A tryptophan on one of the target's helices sits beside a sheet of mostly nonpolar side chains, with charged residues around the rim. The target is a surface antigen domain-containing protein from unclassified Rhodobacterales, and the binder is a 68-residue, four-helix miniprotein. All structures here are predictions, and every shift in binding is computed, not measured.

Target sequence: MISRPALAAALVIGVSLSSAAQAQYFLRPLNADGIGKAEWSQMSAAAKRLYHPEIQAEGAVTTWTSPSGAAGSVTLERVETRADGAPCVLLRYEVMTPALSAPDVARARRCRQPNGTWLISAQ

Starting binder: NFFFEELEDLDEEEIDMRFYIRFQFMKRRKRSPEAVKLFLEEFRKKFGGKYKEFASSFLEYFYYYFLQ

Backbone model:
Amino acid sequence: MISRPALAAALVIGVSLSSAAQAQYFLRPLNADGIGKAEWSQMSAAAKRLYHPEIQAEGAVTTWTSPSGAAGSVTLERVETRADGAPCVLLRYEVMTPALSAPDVARARRCRQPNGTWLISAQ
Amino acid sequence: NFFFEELEDLDEEEIDMRFYIRFQFMKRRKRSPEAVKLFLEEFRKKFGGKYKEFASSFLEYFYYYFLQ
Repeated sequence: MISRPALAAALVIGVSLSSAAQAQYFLRPLNADGIGKAEWSQMSAAAKRLYHPEIQAEGAVTTWTSPSGAAGSVTLERVETRADGAPCVLLRYEVMTPALSAPDVARARRCRQPNGTWLISAQ
Repeated sequence: NFFFEELEDLDEEEIDMRFYIRFQFMKRRKRSPEAVKLFLEEFRKKFGGKYKEFASSFLEYFYYYFLQ
């Protein structure tokens, strides 16, 4: 005769979930994409070469690789001047890592501020 | 083990870029509206002080545009 108390006890153990556990469950996959601190730094440096110290030509591409096997590119898709005269660049990022089944793609418009830094701009 | 930990020692230019690009990857991966909301709430909790100083209108813009 096989006892079922062990099976019932196992089923009772996981009775409650907190808001913090829900947040971690939904957000954890963002950290599993193979894009860590080193990759972000290389991606940022590659992007910066397209507009600092001089804005490069539209269509210019920079690339980066990492020891983890991650790699990517940044493309200068467009150079614009905002209505207030600020220079802006539209950049296309592409990233592939061993953890991804397909490349990730993003676009960002960055505009030079009066202090010389470049920030994301919607317009 | 928060996924924003790598942003703590970065300047506004780097936080701005990395947050925005991650948000787009999240959207491209078709994460639920709830996951997007939690992502923005966790950022606000972690960087609320910096949020008031340099990124508040930026985060409001992202919230408005990407949670509709």

Every change is in the binder, and the residues it touches are the target's. Each mutant is built on and compared with the reference, the best design so far.

## Mutant 1

Phe25 goes to Pro, Arg29 to Asn and Phe39 to Gln. Phe25 nestles among target Ile35, Trp40, Val95 and Ala106, Arg29 pairs with Asp33 and Asp104, and Phe39 touches Leu30. Predicted binding is weaker, and no reliable pose emerges. Proline may distort helix 2, though lost packing and salt bridges could also matter.

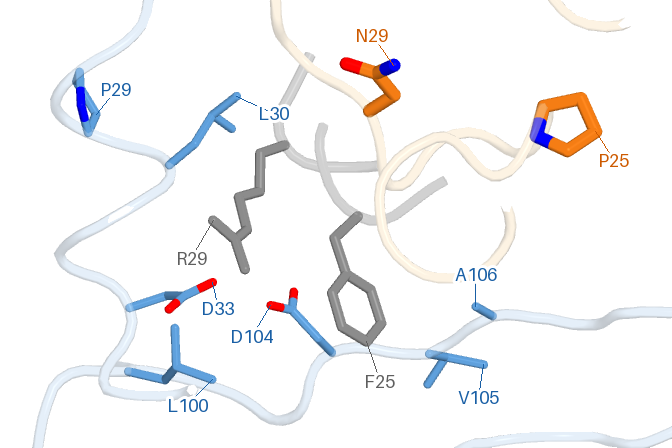
Phe25 to Pro and Arg29 to Asn, overlaid on the reference pose near Asp33, Asp104 and Val105, with old side chains gray, new ones orange and target residues blue. The close-ups each come from a single predicted structure, whose polar contacts are dashed; a bond that most other predictions lack is treated as absent in the text.

## Mutant 2

Glu13, against target Arg110 and Trp118, becomes Arg. Arg29 becomes Phe, and Leu38, against target Phe26 and Leu27, becomes Thr. Computed binding drops sharply, leaving the placement uncertain. Arg13 might repel Arg110, and Phe29 cannot pair with the aspartates.

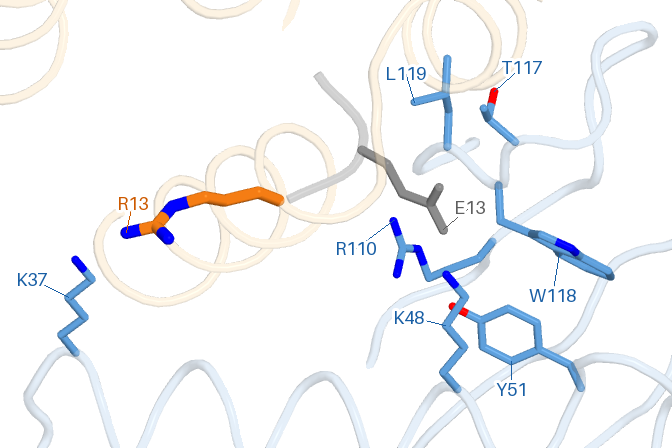
Glu13 to Arg, overlaid on the reference pose near Arg110 and Trp118.

## Mutant 3

Glu13, beside target Arg110, changes to Tyr, and Arg18, lying on Trp40, to Ser. The pair is predicted to be harmful. With no dependable pose, one can only suggest that serine is too short to cover the tryptophan, or that the acid is missed.

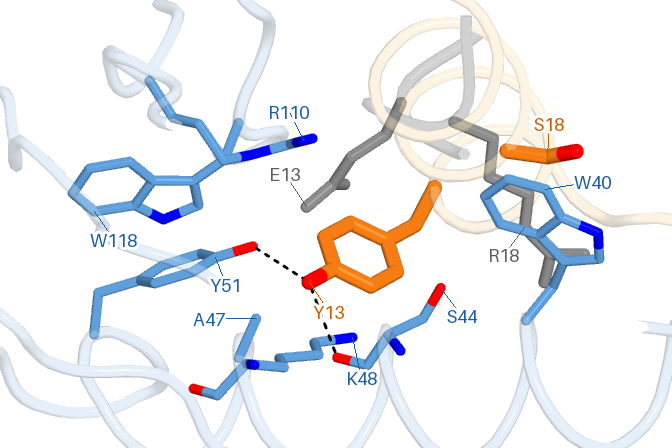
Glu13 to Tyr and Arg18 to Ser, with Trp40, Arg110 and Trp118.

## Mutant 4

The changes are Asp16 to Ile, Ile21 to Asp and Glu34 to Leu. Asp16 hydrogen-bonds to the target backbone at Ile120, Ile21 meets Trp40, Tyr93 and Ala106, and Glu34 has no lasting contact. The modelled interaction gets much weaker, and the pose is unresolved. Burying a charge at 21 is probably costly, and isoleucine's side chain cannot hydrogen-bond.

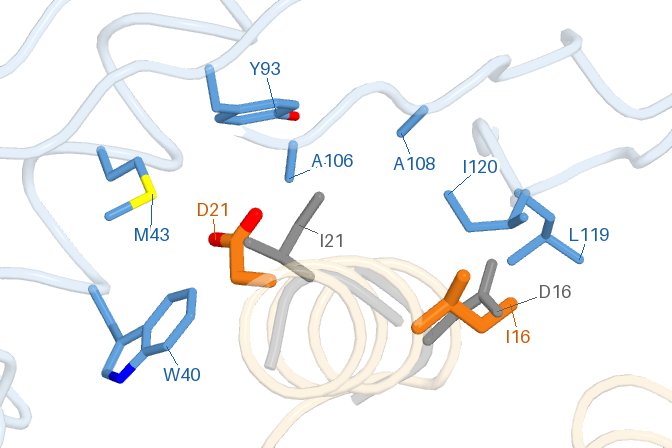
Asp16 to Ile and Ile21 to Asp, overlaid on the reference pose near Trp40, Tyr93 and Ile120.

## Mutant 5

Glu14, hydrogen-bonded to target Ser44, becomes Asp. Arg29, between the aspartates, becomes Glu, and Arg31, against Pro29, becomes Tyr. This is predicted to impair binding, and the binder finds no convincing position. Charge repulsion at 29 is a plausible cause.

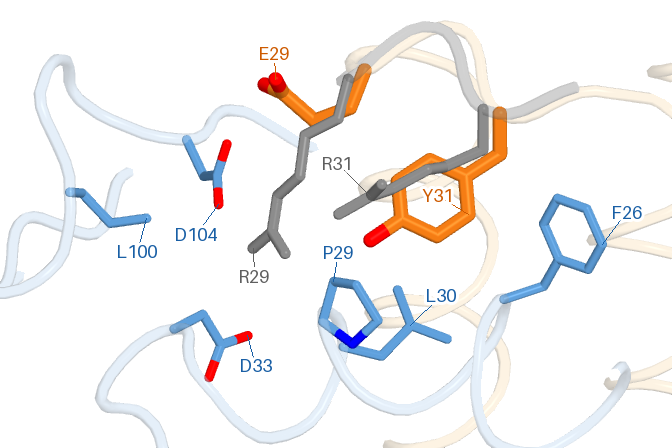
Arg29 to Glu and Arg31 to Tyr, overlaid on the reference pose near Pro29, Asp33 and Asp104.

## Mutant 6

Met17, touching target Ser44 and Arg110, changes to Phe, and Tyr64, without a steady contact, to Arg. Predicted binding is much stronger, and this becomes the reference. Phe17 keeps both neighbours and adds Trp40, Met43 and Tyr93, while Arg64 still makes no steady contact. The ring probably fills a hydrophobic hollow, although neither change is tested alone.

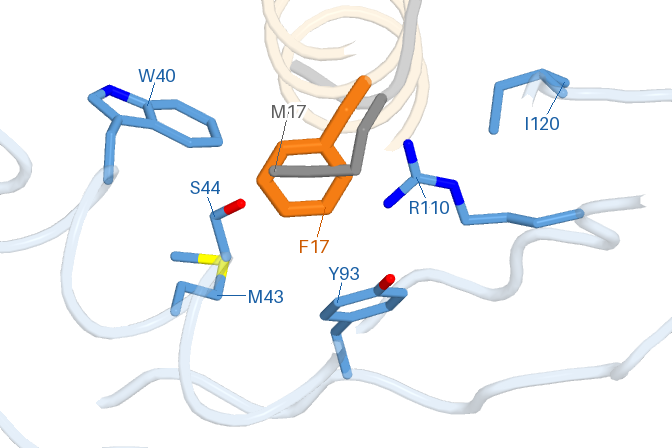
Met17 to Phe, among Trp40, Met43, Tyr93 and Arg110.

## Mutant 7

Glu6 goes to Gln, Asp16 to Asn and Arg28 to Phe. The old residues touch, respectively, target Lys37, Leu119 and Ile120, and Val105. Computed binding goes down steeply. No trustworthy pose is available to explain why.

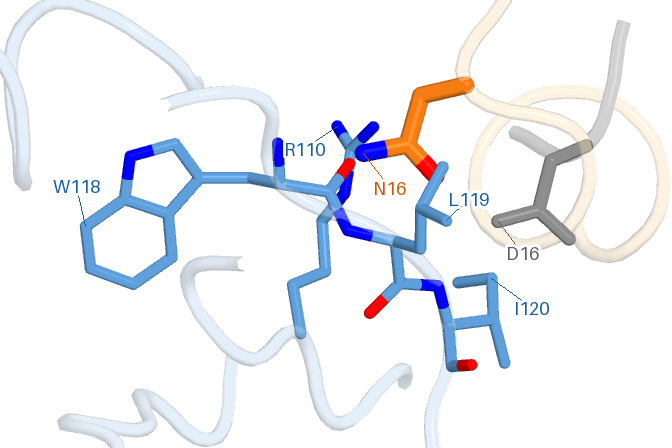
Asp16 to Asn, overlaid on the reference pose near Leu119 and Ile120.

## Mutant 8

Glu6 to Gln and Asp16 to Asn recur, now with Leu38 to Ala. Leu38 currently rests on target Gln22 and Phe26. The set is predicted to be helpful, and all three changes carry forward. Gln6 and Asn16 keep their predecessors' contacts, Ala38 meets Leu27, and binder Asn1 gains a hydrogen bond to Leu27's backbone. The smaller alanine may let the binder settle differently. Comparison with mutant 7 points to position 28, 38 or both.

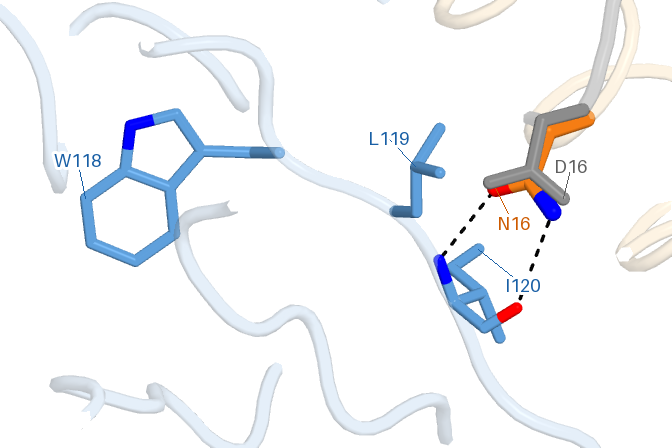
Asp16 to Asn, beside Trp118, Leu119 and Ile120.

## Mutant 9

Asn1 changes to Phe and Arg28 to Lys. They hydrogen-bond to the target backbone at Leu27 and Pro103, respectively. The modelled interaction gets far weaker. Phe1 lies against Leu27 and Leu30, and Lys28 retains only Val105. Both hydrogen bonds disappear, and the added nonpolar contact apparently fails to compensate.

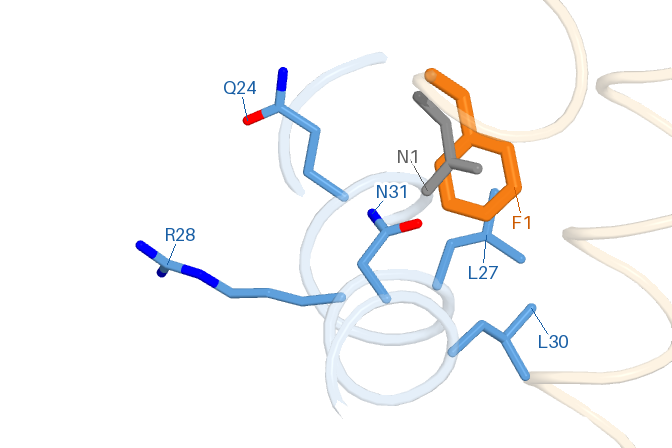
Asn1 to Phe, near Leu27 and Leu30.

## Mutant 10

The changes are Asn1 to Ser, Glu14 to Asp and Arg22 to Gly. Asn1 holds target Leu27, Glu14 holds Ser44, and Arg22 covers Trp40 while bonding to Asp33 and Leu30's backbone. Predicted binding is weaker. The pose shifts, Ser1 lets go and Gly22 only grazes the target, although Asp14 gains a salt bridge to Lys48. Glycine likely both strips contacts and loosens the helix.

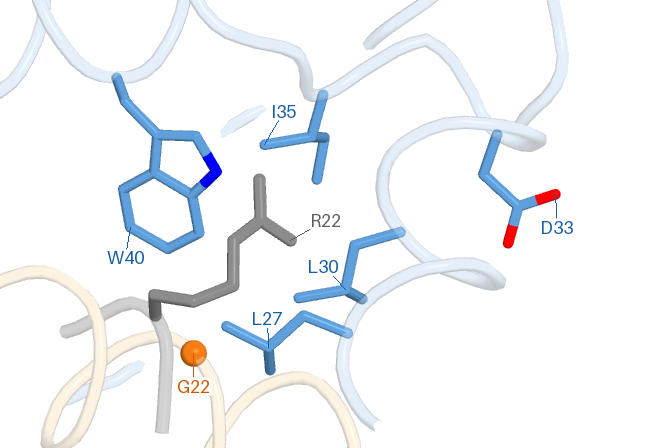
Arg22 to Gly, near Leu30, Asp33 and Trp40.

## Mutant 11

Phe2, on target Asn31, becomes Thr. Arg28, along Pro103 to Val105, becomes Phe, and Ala35, brushing Phe26, becomes Glu. The combination is predicted to be harmless, and the reference stands. Thr2 hardly reaches Asn31, Phe28 lies on Asp104 and Val105 without the hydrogen bond, and Glu35 meets Phe26. Gains and losses may cancel.

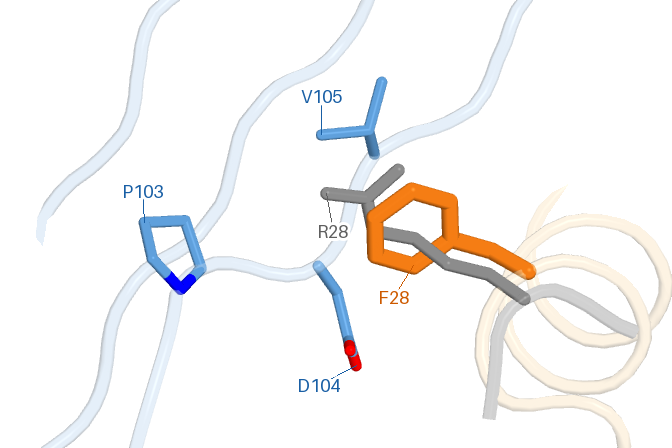
Arg28 to Phe, beside Pro103, Asp104 and Val105.

## Mutant 12

Glu13, now bonded to target Arg110 and Trp118's backbone, changes to Met. Phe25, in its pocket beside Trp40, changes to Arg. This is predicted to impair binding severely, and no clear pose remains. Losing a salt bridge and pushing a charge into a nonpolar pocket could each contribute.

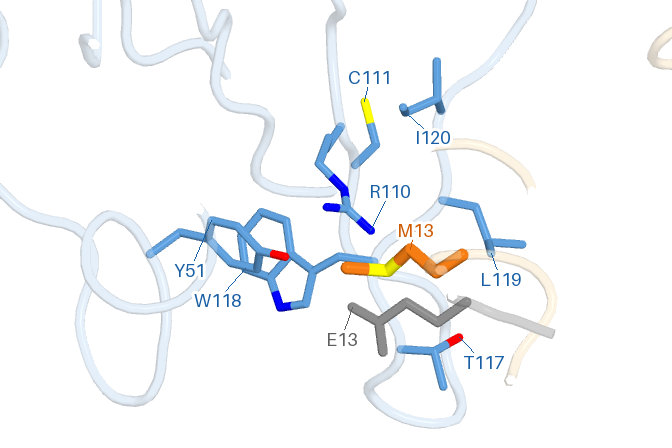
Glu13 to Met, overlaid on the reference pose near Arg110 and Trp118.

## Mutant 13

Phe17 goes to Arg, Phe25 to Met and Glu42 to Asp. The rings flank target Trp40, and Glu42 touches Leu27. Computed binding falls a long way, with no credible placement. Arg17 would crowd the like-charged Arg110, and methionine may fill the other pocket poorly.

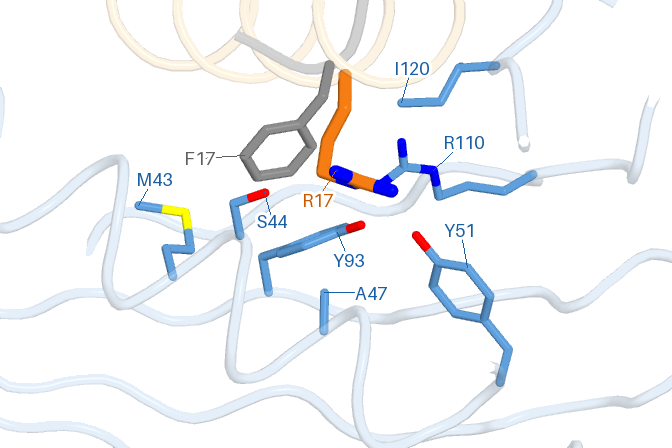
Phe17 to Arg, overlaid on the reference pose near Met43, Tyr93 and Arg110.

## Mutant 14

Gln6, beside target Lys37, returns to Glu, and Tyr20, on Ala108 and Ile120, becomes Phe. Predicted binding is about the same, so neither is kept. Glu6 still meets Lys37, and Phe20 holds Ile120 but loses Ala108. The hydroxyl seems dispensable here.

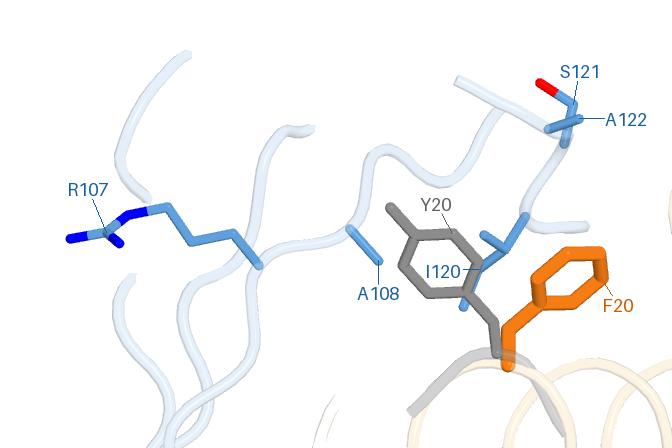
Tyr20 to Phe, near Ala108 and Ile120.

## Mutant 15

Asn1, bonded to target Leu27, becomes Glu. Phe19, with no steady contact, and Ala35, skimming Phe26, both become Val. The set is predicted to improve binding greatly and becomes the reference. Glu1 forms a salt bridge with Lys37 and a backbone hydrogen bond to Asn31. Val35 meets Leu30, while Val19 remains uninvolved. The new charge pair and packing may share the credit.

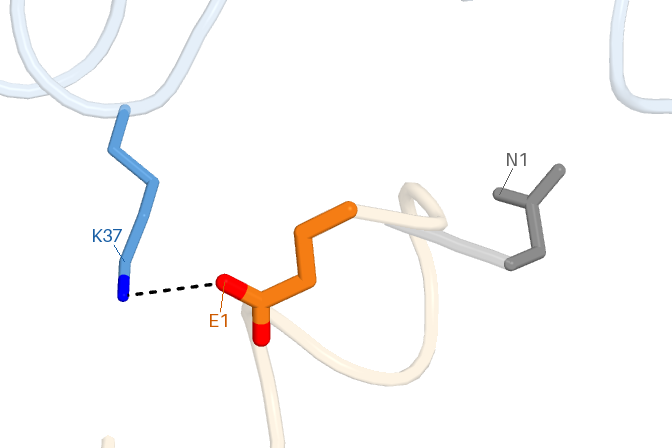
Asn1 to Glu beside Lys37, with the old binder overlaid on the new pose.

## Mutant 16

Tyr20, on target Ala108, Ile120 and Ala122, changes to Met, and Arg28, bonded to Pro103, to Phe. The modelled interaction gets much weaker. Met20 keeps Ile120 and meets Ser121 but loses both alanines, and Phe28 has no lasting contact. Since mutant 11 tolerated Phe28, the missing ring at 20 is suspect, though the backgrounds differ.

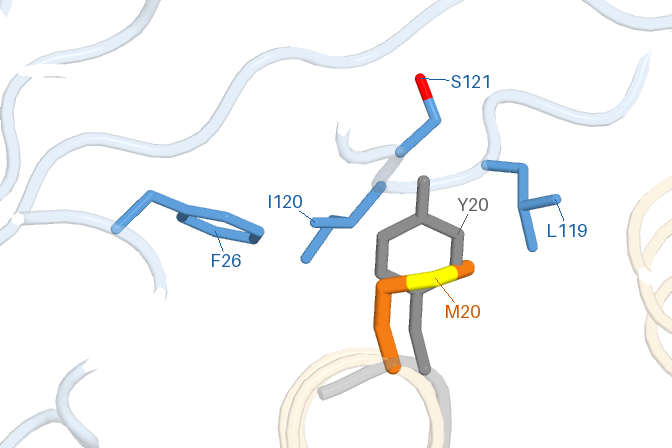
Tyr20 to Met near Ile120 and Ser121, with the old binder overlaid on the new pose.

## What the predictions favor

Mutant 15 is the best design overall, with far stronger predicted binding than the start. It carries Asn1 to Glu, Glu6 to Gln, Asp16 to Asn, Met17 to Phe, Phe19 to Val, Ala35 to Val, Leu38 to Ala and Tyr64 to Arg.

Final binder: EFFFEQLEDLDEEEINFRVYIRFQFMKRRKRSPEVVKAFLEEFRKKFGGKYKEFASSFLEYFYRYFLQ

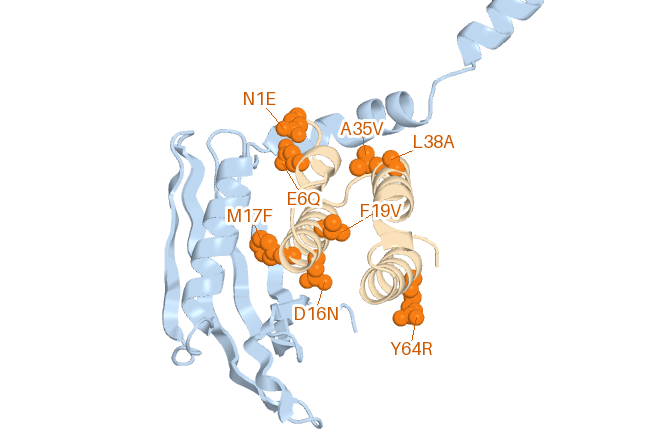
The final complex, with the target pale blue, the binder pale orange and side chains that differ from the start as orange spheres.

Because changes came in groups, preferences at single positions are inferences. The predictions favor a hydrophobic stripe on helix 2, with Phe17, Ile21 and Phe25 around target Trp40 and an aromatic ring at 20 over Ile120. Small nonpolar residues at 35 and 38 suit target Leu30 and Leu27.

At the rim, they favor complementary charges: Glu1 for target Lys37, Glu13 for Arg110, and Arg22 and Arg29 for Asp33 and Asp104. Asn or Asp at 16 can hydrogen-bond to the target backbone, as can Arg28, the safest choice seen at its position. The predictions argue against charges within the stripe, like charges facing across the rim, and proline or glycine in helix 2.